The target is a response regulatory domain-containing protein from Pseudomonas. Its binding site is a largely helical surface, bordered by a strand and a loop, on which nonpolar side chains lie among polar and charged ones.

The target sequence is: MIVTWEGFLPIEGFVIVIEDDPTLRALMEEIVSDVGGTAISFGTADDALTYLLQTHEQCRLVIVDYGLPGQIQGIEFIEMVGSRWPSTSAILTSGYLIDPETIPASSIYLHKPWSLDDLVNAMASLLQPGCTVHKA

The starting design, a 66-residue minibinder, is: MKLLVTEEEYMELYDEVVRLYEEAKKSGSPEAKRARRRAFRRFMRLYHRLKRNGYKSFDDYFESLQ

This is the structural model for those sequences.
């Protein structure tokens, strides 16, 4: 199903999605595409970091699951990205109970299950603060 | 001056991590995936060493040497 969102400004740079579940990963790619973004997705933060290290293109936003296979978990990934690429925004997703003090202050947290609206509104809040979006 | 890592050592490890990532992606073989994981583990051990010494990133560390 294609849902159209109005009020999104052009998104400069690509959006990284890190989600181990391939079905949810594909859904998140669709949501990013529906709002005009370019999604690049990975099943691990290890692979996403390696991609970021070699690319010259701007990453505007990372959407990353808390618990991931591999060596890097979601919170450490957000911290590494924030230190190296301070202009990149972050959304942390999780199905587990998370100590709020461990969540990076600059990120938005979404607890699973989140709705399509929850994700799109979190994206808008980070990418265009003060500019509302709505379903067409 | 005592260095945590030289630029040459960092670049060699960086290049190896990227190369093995591409090789594992292309081949998909268990051997390539293991080599990639080992190189990435070495890279992360170095990163954590820098963090323990007060640096936030490799860029932060190398800038501090200038």
């Amino acid at each position: 199903m294609i849902v159209t969102w109005e009020g999104f400004l052009p998104i400069e740079g690509f959006v990284i999605v890190i989600e181990d579940d391939p079905t949810l990963r594909a859904l998140m790619e669709e949501i990013v595409s529906d709002v005009g973004g370019t999604a690049i997705s990975f099943g691990t933060a290890d692979d996403a970091l390696t991609y970021l290290l070699q690319t010259h293109e701007q990453c505007r936003l990372v959407i990353v699951d808390y618990g991931l296979p591999g060596q890097i978990q979601g919170i450490e990934f957000i911290e590494m990205v924030g230190s190296r690429w301070p202009s990149t925004s972050a959304i942390l997703t999780s199905g587990y109970l998370i100590d709020p003090e461990t969540i990076p202050a600059s990120s938005i947290y979404l607890h699973k299950p989140w709705s399509l609206d929850d994700l799109v509104n979190a994206m808008a809040s980070l990418l265009q603060p003060g500019c509302t979006v709505h379903k067409a | 001056m005592k260095l945590l890592v030289t630029e040459e050592e960092y670049m060699e490890l960086y290049d190896e991590v990227v190369r093995l990532y591409e090789e594992a992606k292309k081949s998909g073989s268990p051997e390539a995936k293991r080599a990639r994981r080992r190189a990435f583990r070495r890279f992360m051990r170095l990163y954590h060493r820098l963090k323990r010494n007060g640096y936030k990133s490799f860029d932060d560390y190398f800038e501090s040497l200038q």

On the target, one helical stretch presents Asp46, Asp47, Leu49, Thr50, Tyr51, Leu53 and Gln54, and another presents Glu76, Met80, Ser83 and Arg84. The loop contributes Gln71 and Ile72, and the strand Phe42. All structures and effects here are computed rather than measured, with each comparison resting on how a predicted interface scores.

## Mutant 1: Met44Tyr

Changing methionine 44 to tyrosine, in the binder's second helix, is predicted to destabilize the complex severely. Methionine lies against the target's Ile72 and Met80, whereas the mutant cannot be placed reliably on the target. A flexible side chain may fit this nonpolar patch in a way that a rigid ring with a polar tip cannot.

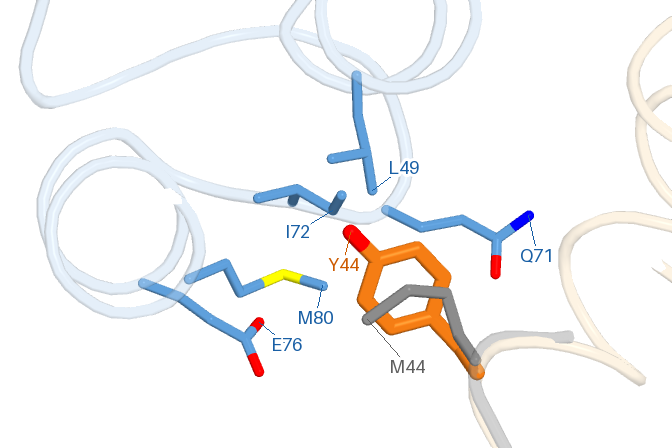
Methionine 44 to tyrosine is overlaid on the earlier pose, with the old side chain gray, the new one orange, and target residues including Ile72 and Met80 blue. In every panel, a dashed line is a polar contact in that particular model; the text counts only contacts that most of the models share.

## Mutant 2: Phe40His

Predicted affinity falls sharply on editing phenylalanine 40 to histidine in the starting design. One helical turn from the binder's Met44, the phenyl ring contacts the target's Asp46, Leu49 and Ile72. Histidine yields no dependable binding arrangement, perhaps because its smaller, polar ring is a poor partner for leucine and isoleucine.

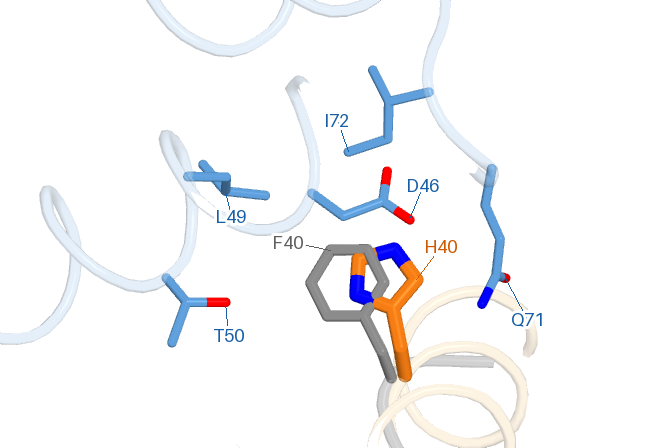
Phenylalanine 40 to histidine is superimposed on the earlier pose beside target Asp46, Leu49 and Ile72.

## Mutant 3: Phe40Leu

At the same position, phenylalanine 40 to leucine is expected to hurt greatly. Leucine still meets the target's Asp46 but exchanges Leu49 and Ile72 for Gln71, which also gains a hydrogen bond from the backbone of binder Arg41. Nonpolar character alone seems insufficient, and the reach of the phenyl ring probably matters.

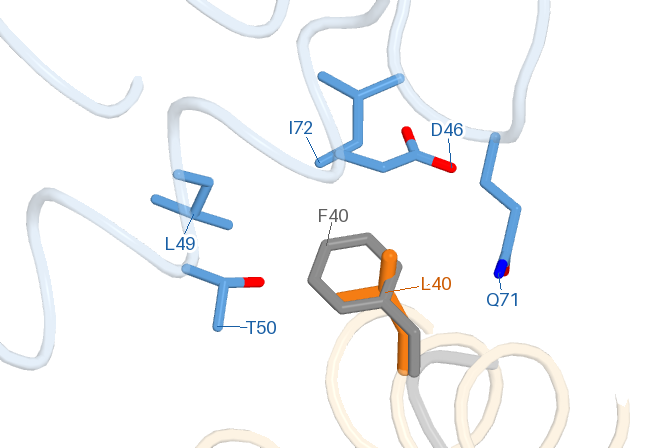
Phenylalanine 40 to leucine is shown with target Asp46, Leu49, Gln71 and Ile72.

## Mutant 4: Lys51Arg

Further along the second helix, lysine 51 to arginine leaves predicted affinity about the same. Lysine has no persistent partner, and arginine only grazes the target's Ser83, as might be expected at the edge of an interface. The starting design remains the best so far.

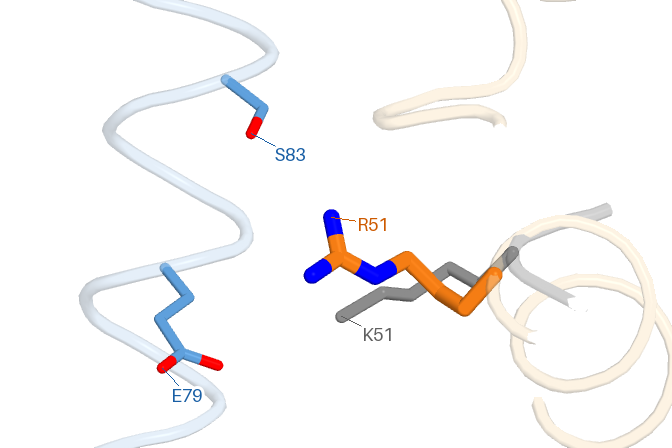
Lysine 51 to arginine appears near target Glu79 and Ser83.

## Mutant 5: Glu22Arg

With glutamate 22 to arginine, in the binder's first helix, the modelled interaction gets much weaker. Both side chains hydrogen bond to the target's Gln54, so the contacts do not explain the loss. The positive charge or greater length of arginine could be responsible.

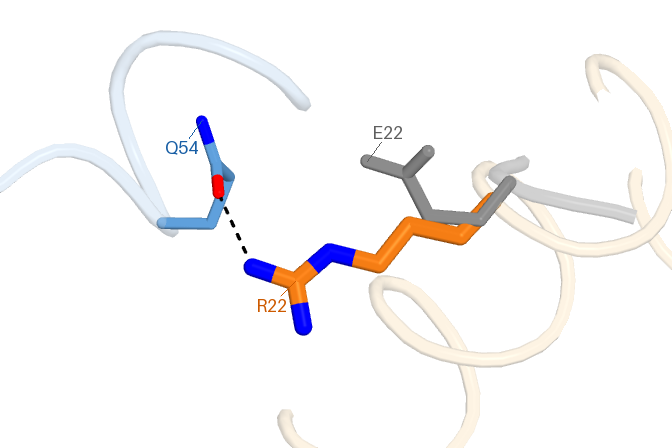
Glutamate 22 to arginine is shown with target Gln54.

## Mutant 6: Tyr21Trp

The neighbouring edit, tyrosine 21 to tryptophan, is predicted to stabilize the complex. Tyrosine rests against the target's Asp47 and Thr50. Tryptophan keeps the Thr50 contact, hydrogen bonds to Asp47 and extends to Tyr51 and Gln54, although binder Glu22 loses its hydrogen bond to Gln54. The indole probably suits this surface because it combines a broad face for packing with an NH group that can donate to a carboxylate. This mutant becomes the best design so far.

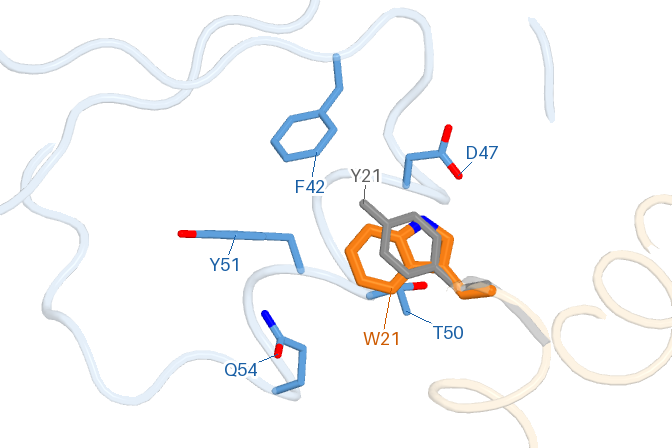
Tyrosine 21 to tryptophan is shown among target Phe42, Asp47, Thr50, Tyr51 and Gln54.

## Mutant 7: Phe40Leu with Trp21

Repeated in the Trp21 design, phenylalanine 40 to leucine is far inferior by the score. Contacts with the target's Leu49 and Ile72 again give way to Gln71, and the backbone hydrogen bond from binder Arg41 to Gln71 reappears. The gain on the first helix apparently does not make the phenyl ring dispensable.

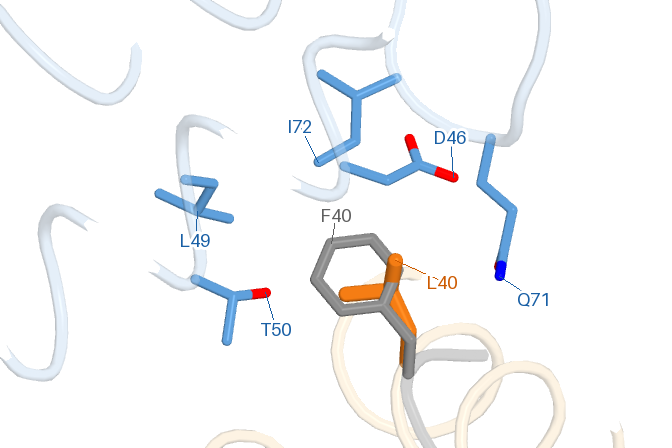
Phenylalanine 40 to leucine appears beside target Asp46, Leu49, Gln71 and Ile72.

## Mutant 8: Positions 40, 41, 44 and 47

This mutant combines phenylalanine 40 to methionine, arginine 41 to phenylalanine, methionine 44 to leucine and tyrosine 47 to arginine, and predicted affinity falls steeply. The original residues, all on the second helix, together cover the target's Asp46, Leu49, Gln71, Ile72 and Met80. Their replacements leave the binder's position uncertain. Disrupted nonpolar packing is a plausible cause, but no single edit can be blamed.

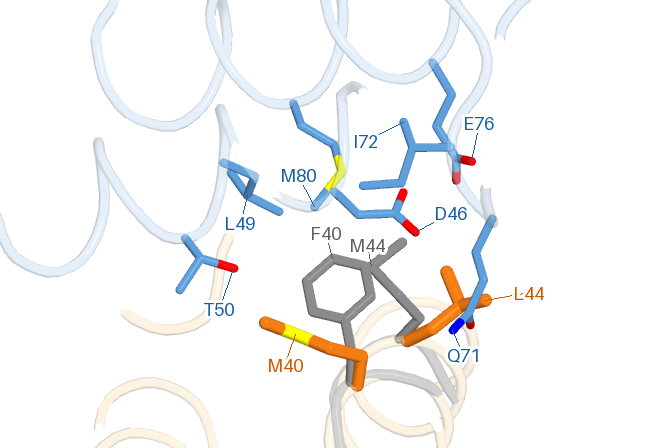
Phenylalanine 40 to methionine and methionine 44 to leucine are overlaid on the earlier pose near target Leu49, Ile72 and Met80.

## Mutant 9: Positions 14, 37, 40 and 43

Together, tyrosine 14 to glycine, arginine 37 to phenylalanine, phenylalanine 40 to leucine and phenylalanine 43 to valine are predicted to destabilize the complex greatly. Beforehand, Tyr14 on the first helix and Phe43 on the second both touch the target's Leu53, with Tyr14 also hydrogen bonding to its backbone, while Arg37 has no lasting contact. No trustworthy pose emerges afterwards. Leu40 is already unfavourable alone, and the effects of the other edits cannot be separated.

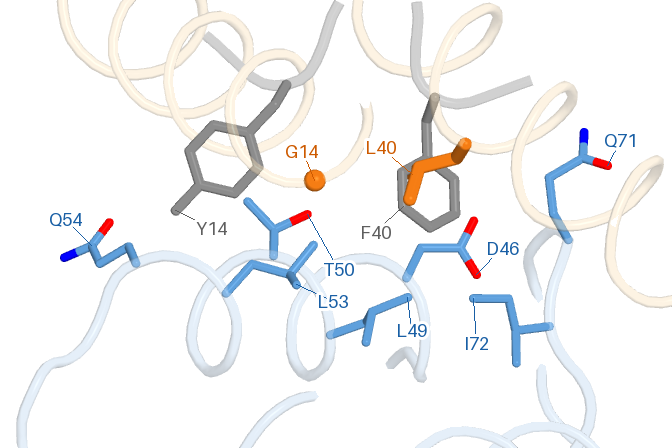
Phenylalanine 40 to leucine and tyrosine 14 to glycine are shown with target Leu49, Leu53, Gln54 and Ile72.

## Mutant 10: Phe43Tyr

Predicted affinity rises on changing phenylalanine 43 to tyrosine in the second helix. Either ring lies against the target's Leu53, and the added hydroxyl shows no new hydrogen bond to the target, leaving the gain unexplained by contacts. Tyr43 joins Trp21 in the best design so far.

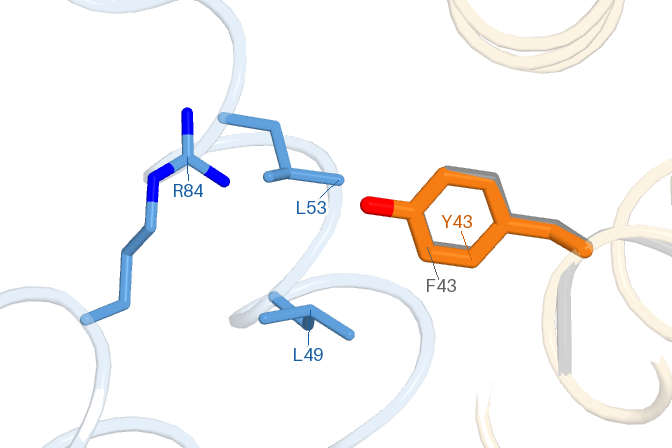
Phenylalanine 43 to tyrosine is shown with target Leu49, Leu53 and Arg84.

## Mutant 11: Positions 21, 40, 44 and 47

The combination of tryptophan 21 to threonine, phenylalanine 40 to asparagine, methionine 44 to leucine and tyrosine 47 to isoleucine is expected to hurt severely. It removes the indole that bonds to the target's Asp47 and alters the second-helix residues covering Leu49, Ile72 and Met80. The prediction no longer settles on a reliable complex. Smaller side chains may leave too much of the site uncovered, though their individual effects are unknown.

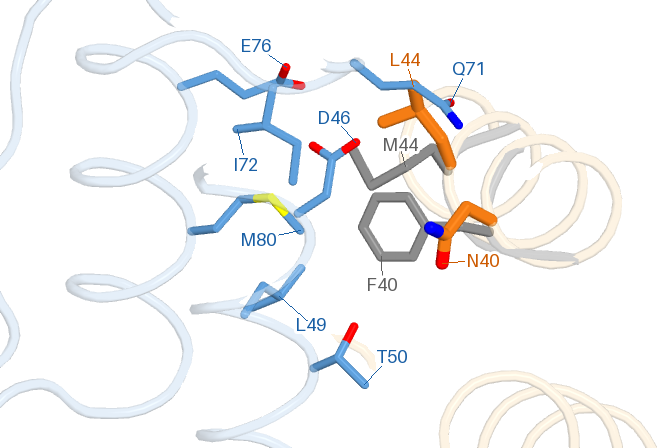
Methionine 44 to leucine and phenylalanine 40 to asparagine are placed on the earlier pose beside target Leu49, Ile72 and Met80.

## Mutant 12: Positions 18, 43, 44 and 47

With valine 18 to tyrosine, tyrosine 43 to phenylalanine, methionine 44 to isoleucine and tyrosine 47 to leucine, the modelled interaction gets far weaker. In the best design so far, Val18 on the first helix meets the target's Gln54, and the other three cover Leu53, Ile72 and Met80. The mutant's placement is too uncertain to assign contacts. It undoes the favourable Tyr43 edit and, like the other mutants lacking Met44, may fit the nonpolar patch poorly.

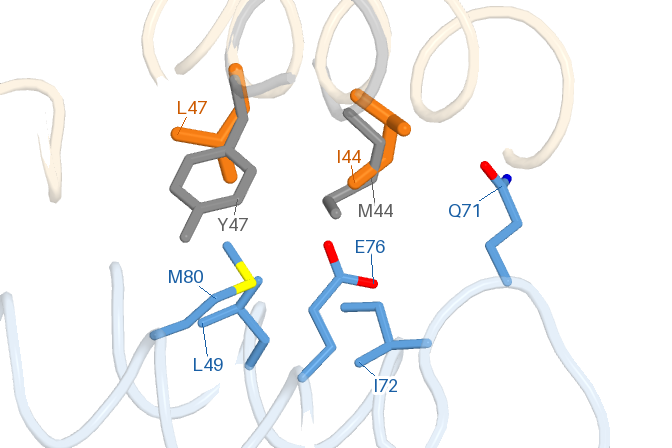
Methionine 44 to isoleucine and tyrosine 47 to leucine are overlaid on the earlier pose near target Ile72, Glu76 and Met80.

## Mutant 13: Positions 14, 22, 36 and 51

This mutant combines tyrosine 14 to threonine, glutamate 22 to glutamine, arginine 36 to tryptophan and lysine 51 to arginine, and is superior by the score. On the second helix, Arg36 forms a salt bridge with the target's Asp47 and hydrogen bonds to Thr50 and the backbone of Asp46. Trp36 instead lies against both aspartates while keeping a hydrogen bond to Thr50. On the first helix, Gln22 restores the hydrogen bond to target Gln54, whereas Thr14 gives up the tyrosine's contacts with Leu53 and Gln54. Binder Arg51 has no consistent partner.

Elsewhere, binder Val18 gains contact with target Leu53, binder Trp21 exchanges target Gln54 for Phe42, and binder Asp59 loses packing against target Arg84 but keeps their salt bridge. The new packing and restored hydrogen bond may outweigh the losses, although no edit can be credited alone. All four are carried forward.

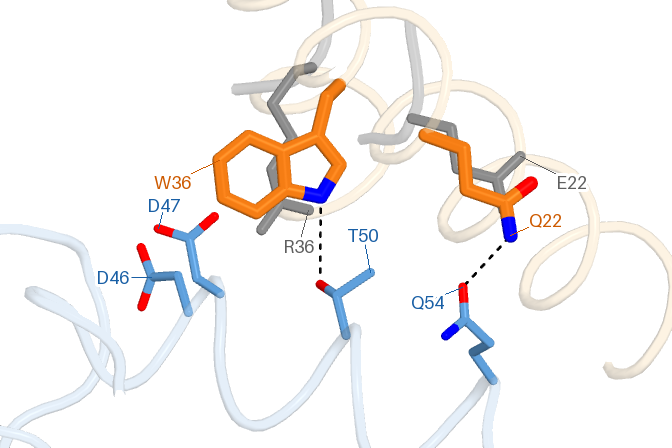
Arginine 36 to tryptophan and glutamate 22 to glutamine are shown with target Asp46, Asp47, Thr50 and Gln54.

## Mutant 14: Gln22Thr

Editing glutamine 22 to threonine leaves the modelled interaction essentially unchanged. Threonine preserves the hydrogen bond from the first helix to the target's Gln54, suggesting that a hydroxyl serves here about as well as an amide. Gln22 is retained.

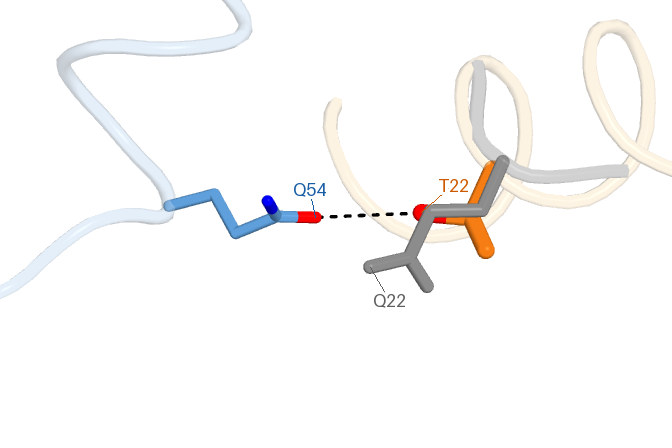
Glutamine 22 to threonine appears beside target Gln54.

## Mutant 15: Asp59Thr

In the third helix, aspartate 59 to threonine is expected neither to help nor to hurt appreciably. The salt bridge with the target's Arg84 gives way to a glancing contact. This ion pair seems to contribute little, possibly because water competes for both charges. The design keeps Asp59.

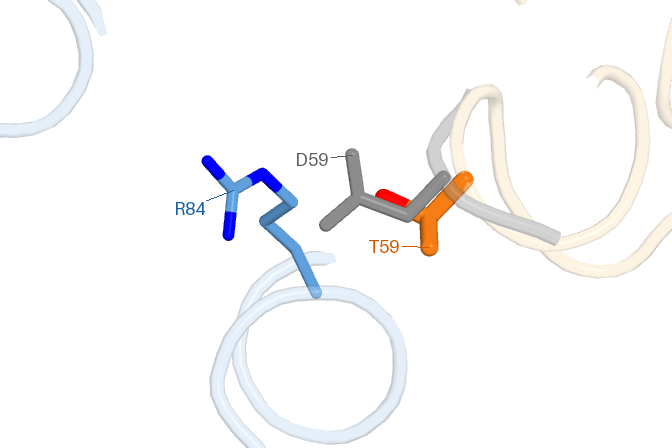
Aspartate 59 to threonine is shown with target Arg84.

## Mutant 16: Trp36Tyr

After changing tryptophan 36 to tyrosine in the second helix, predicted affinity holds roughly level. Tyrosine replaces packing against the target's aspartates with hydrogen bonds to Asp47 and the Asp46 backbone, and it both touches and hydrogen bonds to Thr50. Binder Val17 and Trp21 gain packing against target Thr50 and Asp47, respectively. The added hydrogen bonds may only offset the lost indole packing, and Trp36 stays.

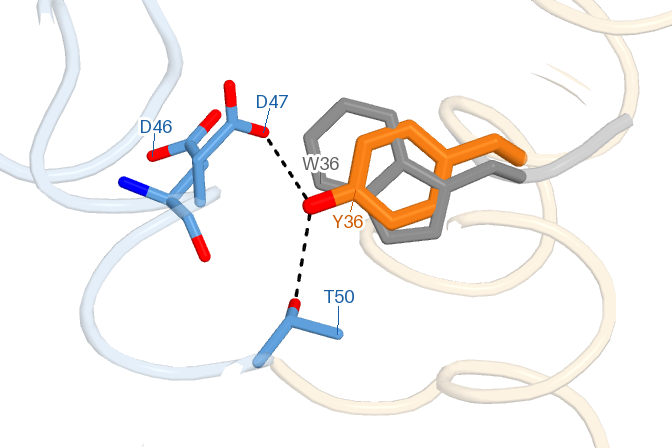
Tryptophan 36 to tyrosine is shown with target Asp46, Asp47 and Thr50.

## The resulting design

The best design overall is mutant 13, whose interface is confidently modelled and far superior to the start by the score. It carries Thr14, Trp21, Gln22, Trp36, Tyr43 and Arg51.

Its sequence is: MKLLVTEEEYMELTDEVVRLWQEAKKSGSPEAKRAWRRAFRRYMRLYHRLRRNGYKSFDDYFESLQ

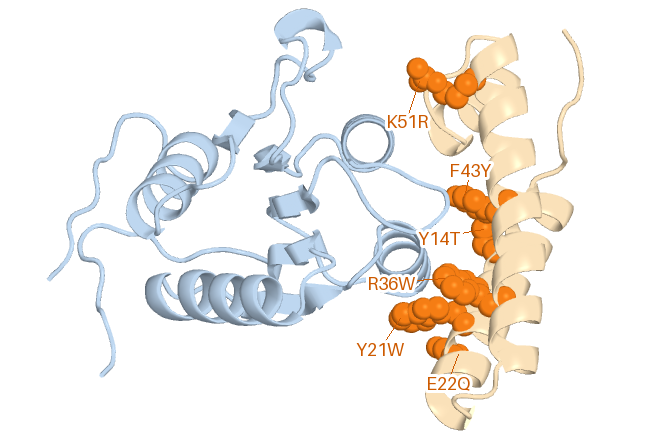
The whole final complex shows the target in pale blue and the binder in pale orange, with side chains that differ from the start as orange spheres.

The predictions favour a binder whose second helix covers the target's Leu49, Ile72 and Met80 with Phe40, Met44 and Tyr47. The evidence is clearest for phenylalanine at position 40 and also supports a flexible methionine at 44, whereas Tyr47 is changed only alongside other residues. Around this core, they favour tyrosine at 43 against target Leu53, and aromatic side chains able to hydrogen bond near target Asp47 and Thr50: tryptophan at 21, and either tryptophan or tyrosine at 36. A neutral polar residue at 22, glutamine or threonine, suits target Gln54. Binder His48 keeps its hydrogen bond to target Glu76, but its importance is untested.

Binder position 51 accepts lysine or arginine, and the salt bridge from position 59 appears dispensable. The predictions argue against histidine or leucine at 40, tyrosine at 44, arginine at 22, and replacing several of the second helix's core packing residues at once.